Notes on a nanobody against a Paracoccaceae succinate dehydrogenase

The most distinctive residue of this site is a glutamate, a negative charge on a helical surface made mostly of small side chains. The target is succinate dehydrogenase from Paracoccaceae, and the stretch modelled here may be only one domain of it. All structures and all binding outcomes in these notes were computed, and none was measured.

Target sequence: MRALVSIVALTGLCACQMSAPLQQSAEEAARGQAKTVVNTVVESKMPGLNAAPVTDCIIDNASMNEVFTIAKAAVTGIDDSTVSTVMDIAKRPDTVTCIAKNKLGLN

Starting nanobody sequence: QVQLVESGGGLVQAGGSLRLSCAASGFIFGMSNMHWYRQAPGKEREWVAAIYIRFGSIHYADSVKGRFTISRDNAKNTVYLQMNSLKPEDTAVYYCNVREISRGGDYYDYWGQGTQVTVSS

Folding the sequences together gives this model.
């Protein structure tokens, strides 16, 4: 009871947008979980290279629906559909541009 | 807190074998990607092998394929690198590595202290 009230109160202060504080918290959590999944997939495609810049570009160019779908794989496991989703986002022109602009240390 | 402790290094003649161990703590071992790197004197650190526990997949650098085997023991939270048919060019400090991602999405690299492997001709 008291813990739930405290959580609601804290989320209600975010970004002066009181109407969607729980949705913002869920989206942030999903991005974190999706980031772990995407990084694992990218590492498997580029063994030995720092996947972080590529991972960030993929997450930044994913729709929120795709983020939630990918985040679910952190619990359900990574399968071929998860890999396909990650790779489809990676191939988008905006994602490719993001990777190129970051001058990634793929060496 | 994350800790990685390598052991099993030493001096060995060319053609010999060593098994390195990386004992891990402070993270969820069964959910993490574990790597072996090595660094020879005067050279940049290079990747050697990875075990991607979540995928159940294993990867090797071309220079060690067929000679090195990475494995794990989840009960002991330990990753192994079996090194066979050792060559003088395998001489290096060997490091265990894990990358973790916080709830906030930040990347943290964790490295062990390293274990010296010296292969004499």

Residues are numbered sequentially along each chain shown. The glutamate is the target's E43. Around it on the target's helices sit K35, T36, N39, T40 and S44, with A52, T55 and D56 also helical, and P47 and G48 in a loop. Another part of the site offers A74, I78 and V83. The site therefore mixes a few charges with many small polar or greasy patches.

In the starting design, the binder's N33 in CDR1 hydrogen-bonded to E43. In CDR2, Y52 packed against E43 and S44 and hydrogen-bonded to the backbone of E43, R54 reached A74, F55 covered T40, V41, S44, I78 and V83, and H59 lay on P47. The framework residue W47 touched P47 and G48. In CDR3, R99 hydrogen-bonded to N50, I101 sat on K35 and N39, the backbone of G105 hydrogen-bonded to K35, and Y107 packed among K35, A52, T55 and D56, with hydrogen bonds to D56 and to the backbone of A52.

The first step was the substitution I101->Y in CDR3. It was predicted to be harmless, leaving affinity about level with the starting design, which stayed the best design so far. The isoleucine had touched only K35 and N39. The tyrosine spread over K35, T36, N39, A52 and T55, and hydrogen-bonded to D56 and to the backbone of A52. In exchange, Y107 lost its own hydrogen bond to D56 and its packing on K35, and the backbone bond from G105 to K35 disappeared. The likely reading is that the new aromatic ring took over contacts the loop already had, so little was gained overall.

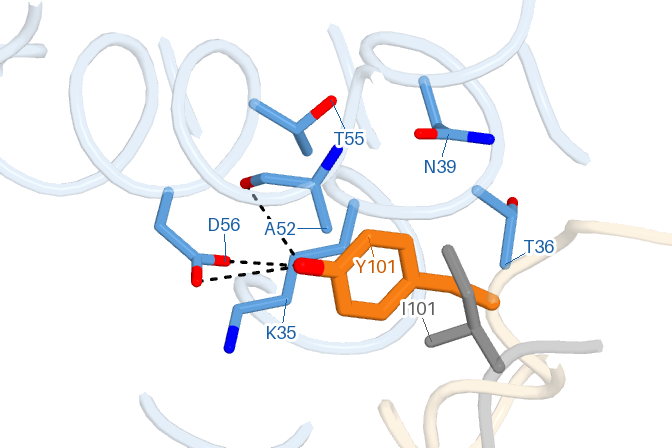
Close-up of I101->Y, with the old side chain in gray, the new one in orange and target residues K35, T36, N39, A52, T55 and D56 in blue. Throughout, dashed lines are the polar contacts of just the one model drawn; the discussion ignores those that don't recur across predictions.

The next step was F55->L in CDR2. The calculation favored it over the best design so far, and the leucine was carried forward. Phenylalanine had covered five target residues, T40, V41, S44, I78 and V83, whereas leucine kept only T40 and I78. Elsewhere, the binder's N33 now hydrogen-bonded to T40. A count of neighbors would not have predicted this gain. One inference is that a smaller greasy side chain is enough for this patch, and that the bulk of an aromatic ring was not needed.

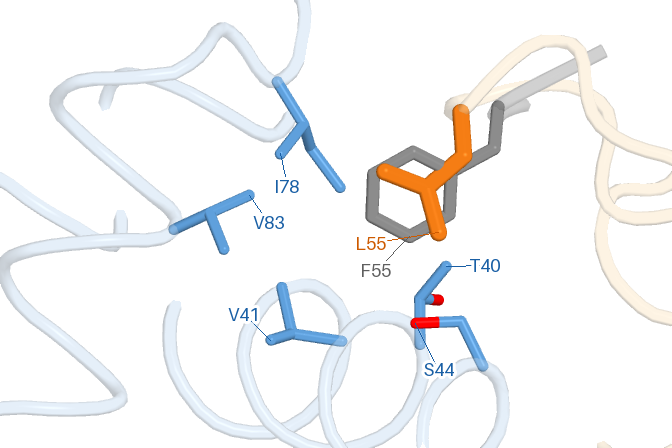
Close-up of F55->L, with target residues T40, V41, S44, I78 and V83.

Y52->R followed, also in CDR2. It was predicted to bind far more weakly than the best design so far, so Y52 stayed. The tyrosine had been resting on T40, E43 and S44. With arginine there, the modelling gave no placement that could be trusted, so no new contacts can be described. On paper a positive charge should suit E43, but the prediction suggests that opposite charge alone does not make up for the lost tyrosine at this position.

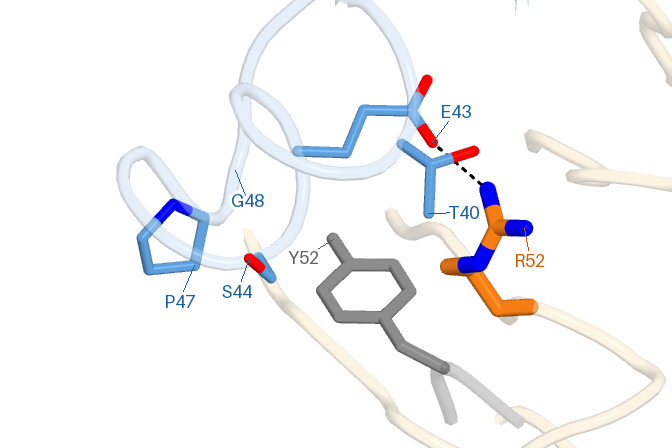
Close-up of Y52->R, with target residues T40, E43, S44, P47 and G48.

At the far end of CDR3, the substitution was Y107->W. It came out behind the best design so far in the prediction, and the tyrosine was kept. Tyrosine had packed on K35, A52, T55 and D56 and hydrogen-bonded to D56. Tryptophan kept the bond to D56 and the packing on A52, T55 and D56, but exchanged K35 for N39. Two neighbors also let go: Y37 no longer touched G48, and I101 no longer touched N39. The larger ring was probably harder to fit without disturbing the residues around it.

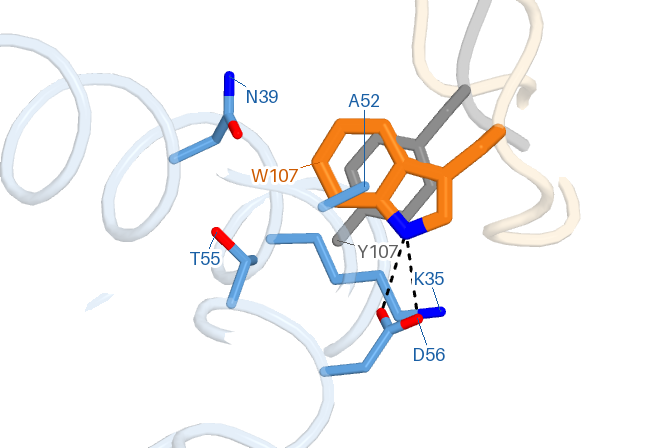
Close-up of Y107->W, with target residues K35, N39, A52, T55 and D56.

Position 101 came up again, this time as I101->L. The calculation disfavored it strongly against the best design so far, and I101 remained. The isoleucine had been lying on K35, T36 and N39, while the leucine variant had no dependable predicted position on the target. The two side chains are equally greasy and equal in size, differing only in where they branch, so greasiness alone cannot explain the loss. The contacts do not settle it further.

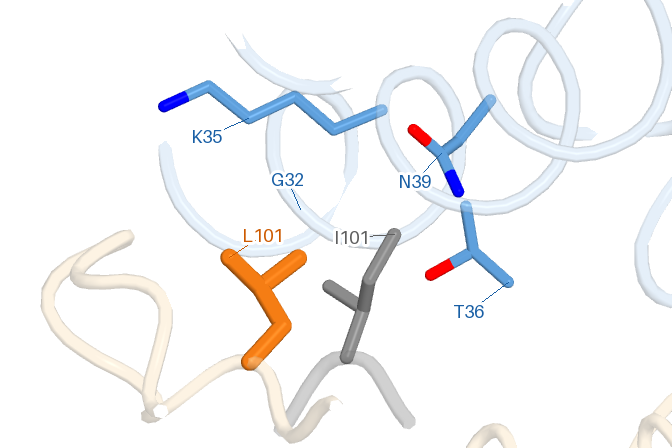
Close-up of I101->L, with target residues G32, K35, T36 and N39.

The following step was Y52->L. It was predicted to bind more tightly than the best design so far, and became part of it. Tyrosine had touched T40, E43 and S44, and leucine held on to E43 and S44. Around it, R54 moved onto T40 and H59 onto S44, while Y37 lost its packing on G48 and its hydrogen bond to that residue's backbone. A compact, uncharged, greasy side chain seems to suit this spot, perhaps because it leaves room for its neighbors to settle on the helix.

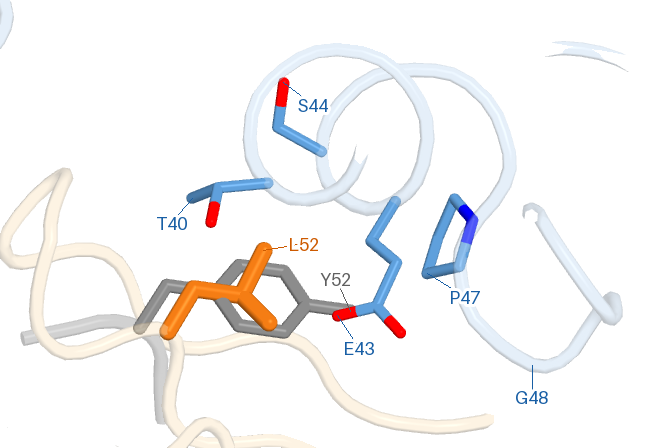
Close-up of Y52->L, with target residues T40, E43, S44, P47 and G48.

R99->T, at the start of CDR3, was tried next. It was expected to reduce affinity greatly relative to the best design so far, and R99 stayed. By this point the arginine was forming a salt bridge with E43. Threonine is shorter and carries no charge, so it cannot form one, and the model offered no credible pose for the variant. Losing the positive charge opposite E43 is the likely reason.

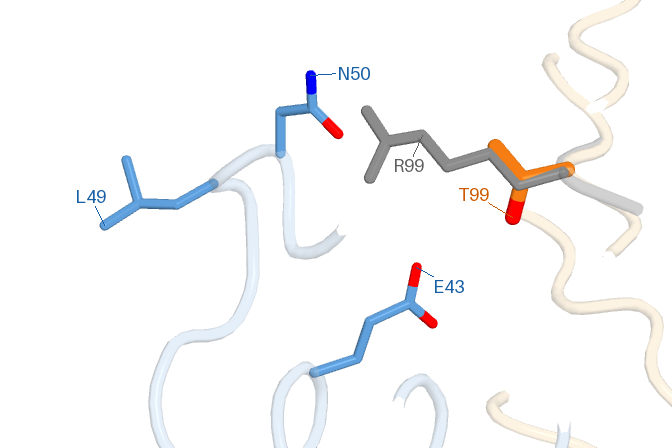
Close-up of R99->T, the variant laid onto the earlier design's pose, with target residues E43, L49 and N50.

Y107->R returned to the tyrosine near D56. It was predicted to be very harmful compared with the best design so far, and was not kept. The tyrosine had packed on A52, T55 and D56, with hydrogen bonds to D56 and to the backbone of A52. Arginine made a salt bridge with D56 and still touched A52, but the contact with T55 and the bond to the backbone of A52 were gone. The new charge pair apparently did not pay for the aromatic ring and its contacts.

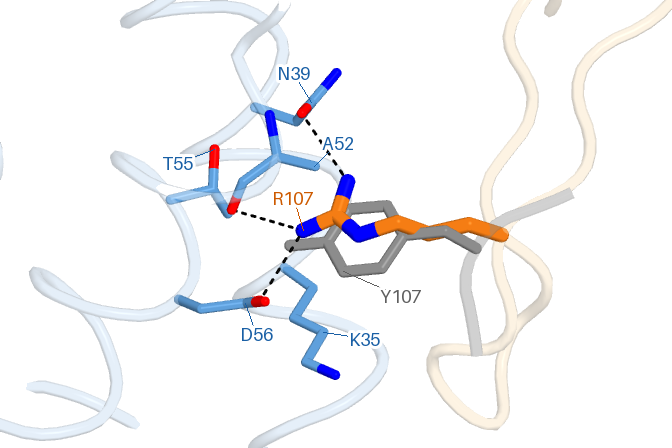
Close-up of Y107->R, with target residues K35, N39, A52, T55 and D56.

In CDR2 the substitution was H59->Q. The prediction put it level with the best design so far, and H59 was retained. Histidine had packed on S44 and P47. Glutamine stayed on S44 and hydrogen-bonded to its backbone, but gave up P47, and Y37 regained a hydrogen bond to the backbone of G48. A new polar contact and a lost greasy one may simply have balanced.

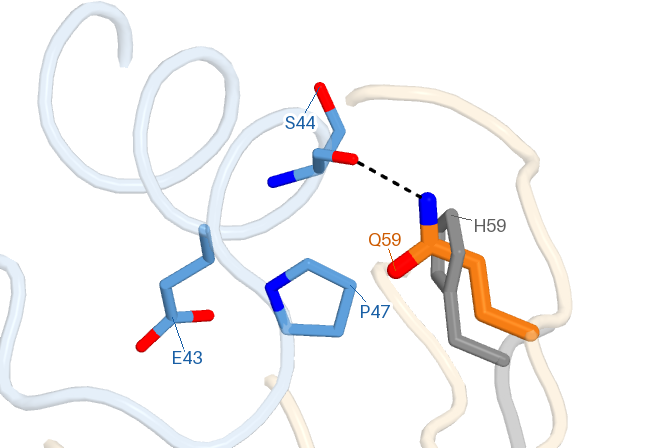
Close-up of H59->Q, with target residues E43, S44 and P47.

Two substitutions were then made together, N33->L in CDR1 and S102->Q in CDR3. The pair came out far behind the best design so far in the prediction, and neither was kept. N33 had been hydrogen-bonding to T40, which leucine's side chain cannot do, while S102 had only marginal contact with G32. The model found no convincing placement for either new residue. Losing the bond to T40 is a plausible contributor, but the two changes were never separated, so neither can be blamed on its own.

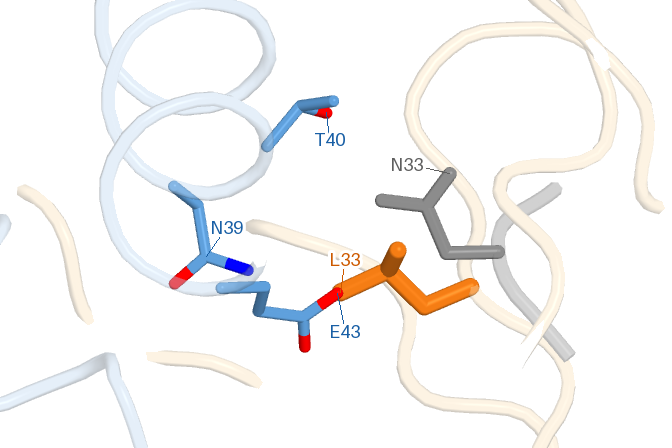
Close-up of N33->L, the variant laid onto the earlier design's pose, with target residues N39, T40 and E43.

The next step placed a charge in CDR3 with G105->D. It was predicted to bind more weakly than the best design so far, and the glycine stayed. Glycine's backbone had hydrogen-bonded to K35, and aspartate's backbone did the same. A negative side chain near a lysine might have been expected to help, yet no new contact between them appeared. The listed contacts do not explain the loss.

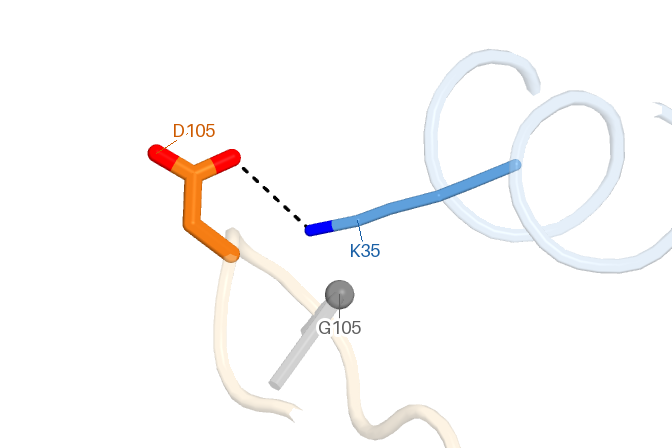
Close-up of G105->D, the old binder laid onto the new pose, with target residue K35.

I101->V trimmed the isoleucine slightly. The calculation rated it about equal to the best design so far, so it was not carried forward. Isoleucine had packed on K35 and N39, and valine touched both as well as T36, while Y37 gained a hydrogen bond to the backbone of G48. Valine is greasy and only a little smaller, which probably accounts for how little changed.

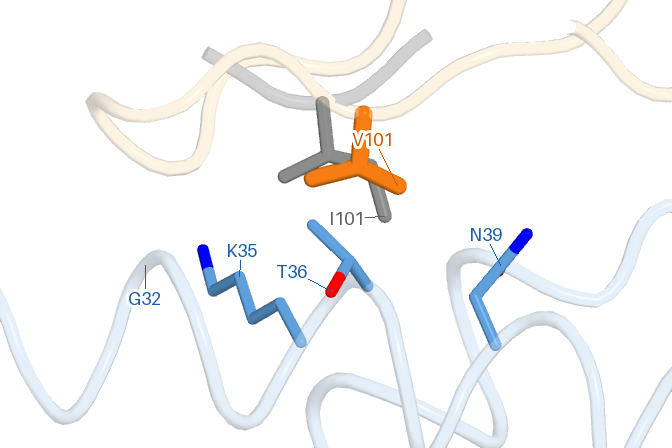
Close-up of I101->V, with target residues G32, K35, T36 and N39.

At position 52, the leucine now in place was exchanged in the step L52->M. This was predicted to be harmful relative to the best design so far, and L52 stayed. Methionine packed on E43 and S44 just as leucine had. The difference lay next door, where R54 lost its packing on T36 and T40. The longer, more flexible side chain may have unsettled that neighbor.

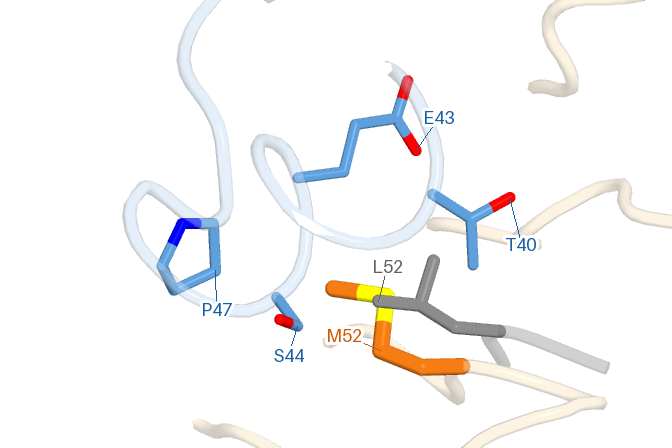
Close-up of L52->M, with target residues T40, E43, S44 and P47.

I101->H put a polar ring in CDR3. It was expected to lower affinity severely against the best design so far, and I101 was kept. Histidine touched K35, T36 and N39, where isoleucine had touched K35 and N39. Around it, however, G105 lost its backbone bond to K35, and Y107 gave up its packing on D56 and its hydrogen bond to that residue for one to N50. The earlier tyrosine at 101 had caused similar losses but bonded to D56 itself. Histidine did not, which may be why it fared so much worse.

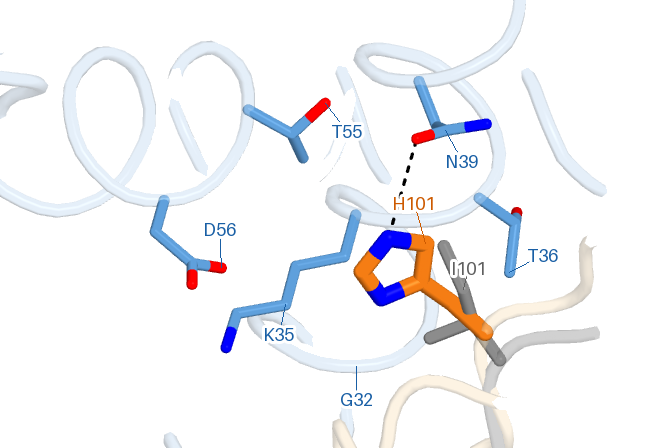
Close-up of I101->H, with target residues G32, K35, T36, N39, T55 and D56.

R99->E reversed the charge at the start of CDR3. It was predicted to bind far more weakly than the best design so far, and R99 remained. The arginine's salt bridge with E43 gave way to two negative side chains that would repel each other at close range. No reliable pose came out of the modelling, in keeping with that reading.

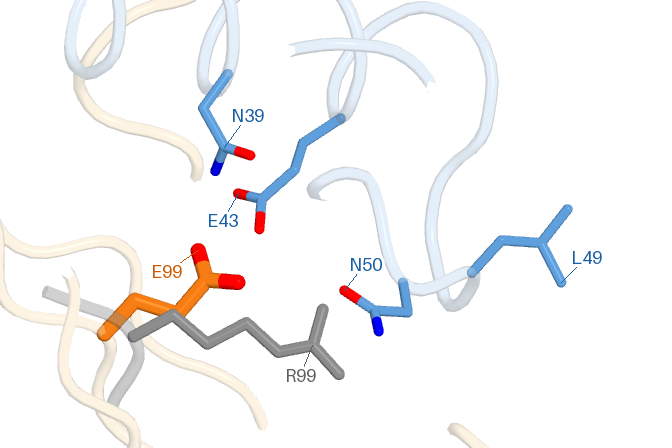
Close-up of R99->E, the variant laid onto the earlier design's pose, with target residues N39, E43, L49 and N50.

R99->I tested a greasy side chain in the same place. The calculation disfavored it heavily against the best design so far, and the arginine was kept. Isoleucine cannot pair with E43, and again the model could not settle on a position for the variant. Greasy bulk does not appear to replace the lost charge.

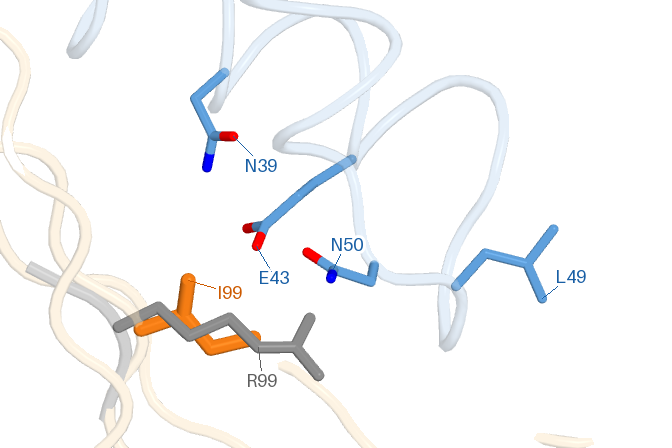
Close-up of R99->I, the variant laid onto the earlier design's pose, with target residues N39, E43, L49 and N50.

Two more substitutions were made together, G30->S in CDR1 and G104->N in CDR3. The pair was predicted to enhance affinity over the best design so far, and both were carried forward. Neither glycine had a lasting contact with the target, and neither did the serine or the asparagine. The contacts therefore do not explain the gain, and since the two were not tried apart, it cannot be assigned to either.

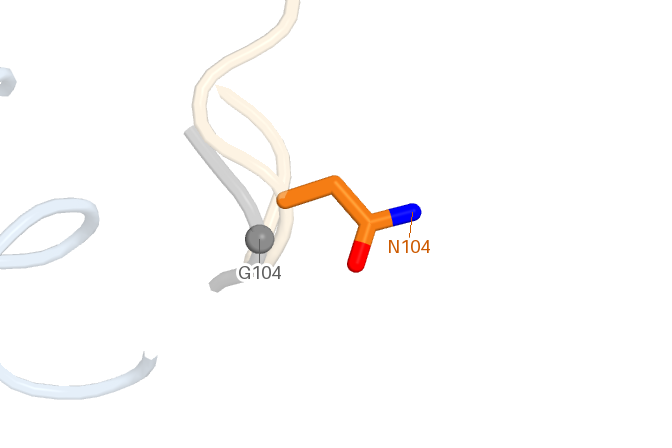
Close-up of G104->N, where no target residue is close enough to be drawn.

That pair completed the overall best design, which carries G30->S, Y52->L, F55->L and G104->N. It was predicted to bind far more tightly than the starting nanobody, though its modelled interface is only moderately confident.

Final nanobody sequence: QVQLVESGGGLVQAGGSLRLSCAASGFIFSMSNMHWYRQAPGKEREWVAAILIRLGSIHYADSVKGRFTISRDNAKNTVYLQMNSLKPEDTAVYYCNVREISRNGDYYDYWGQGTQVTVSS

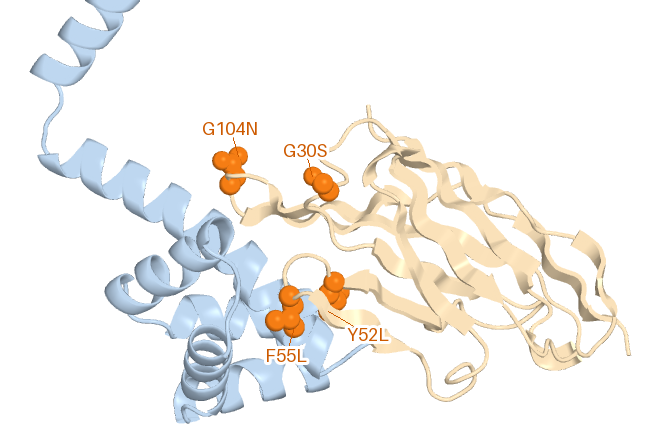
The whole final complex, with the target in pale blue, the binder in pale orange and the side chains that differ from the start as orange spheres.

Taken together, the predictions favor a binder that meets this target with compact greasy side chains in CDR2 and a few well-placed polar groups in CDR3. At 52, leucine on E43 and S44 was preferred to tyrosine, methionine and especially arginine. At 55, leucine near I78 was preferred to phenylalanine. At 107, tyrosine is the side chain to keep, since it packs on A52, T55 and D56 and also hydrogen-bonds there; tryptophan cost something and arginine much more.

At 99 the predictions favor arginine, as threonine, glutamate and isoleucine all fell far behind. Its partner appeared to be E43, although that salt bridge is not among the contacts of the final model, so the explanation is less certain than the preference. At 101, isoleucine and valine were about equal, and tyrosine matched isoleucine in the starting design, while leucine and histidine are best avoided. Glycine at 105 was preferred to aspartate, and position 59 accepted histidine or glutamine.

Some lessons stay open. Asparagine at 33 bonds to T40 in the final model, but its replacement was tried only alongside a change at 102. The gain from serine at 30 and asparagine at 104 likewise belongs to the pair. The broader caution is that a charge placed opposite a charge was no guarantee here: arginine at 52, near E43, and arginine at 107, paired with D56, were both predicted to be much worse than the uncharged side chains they replaced.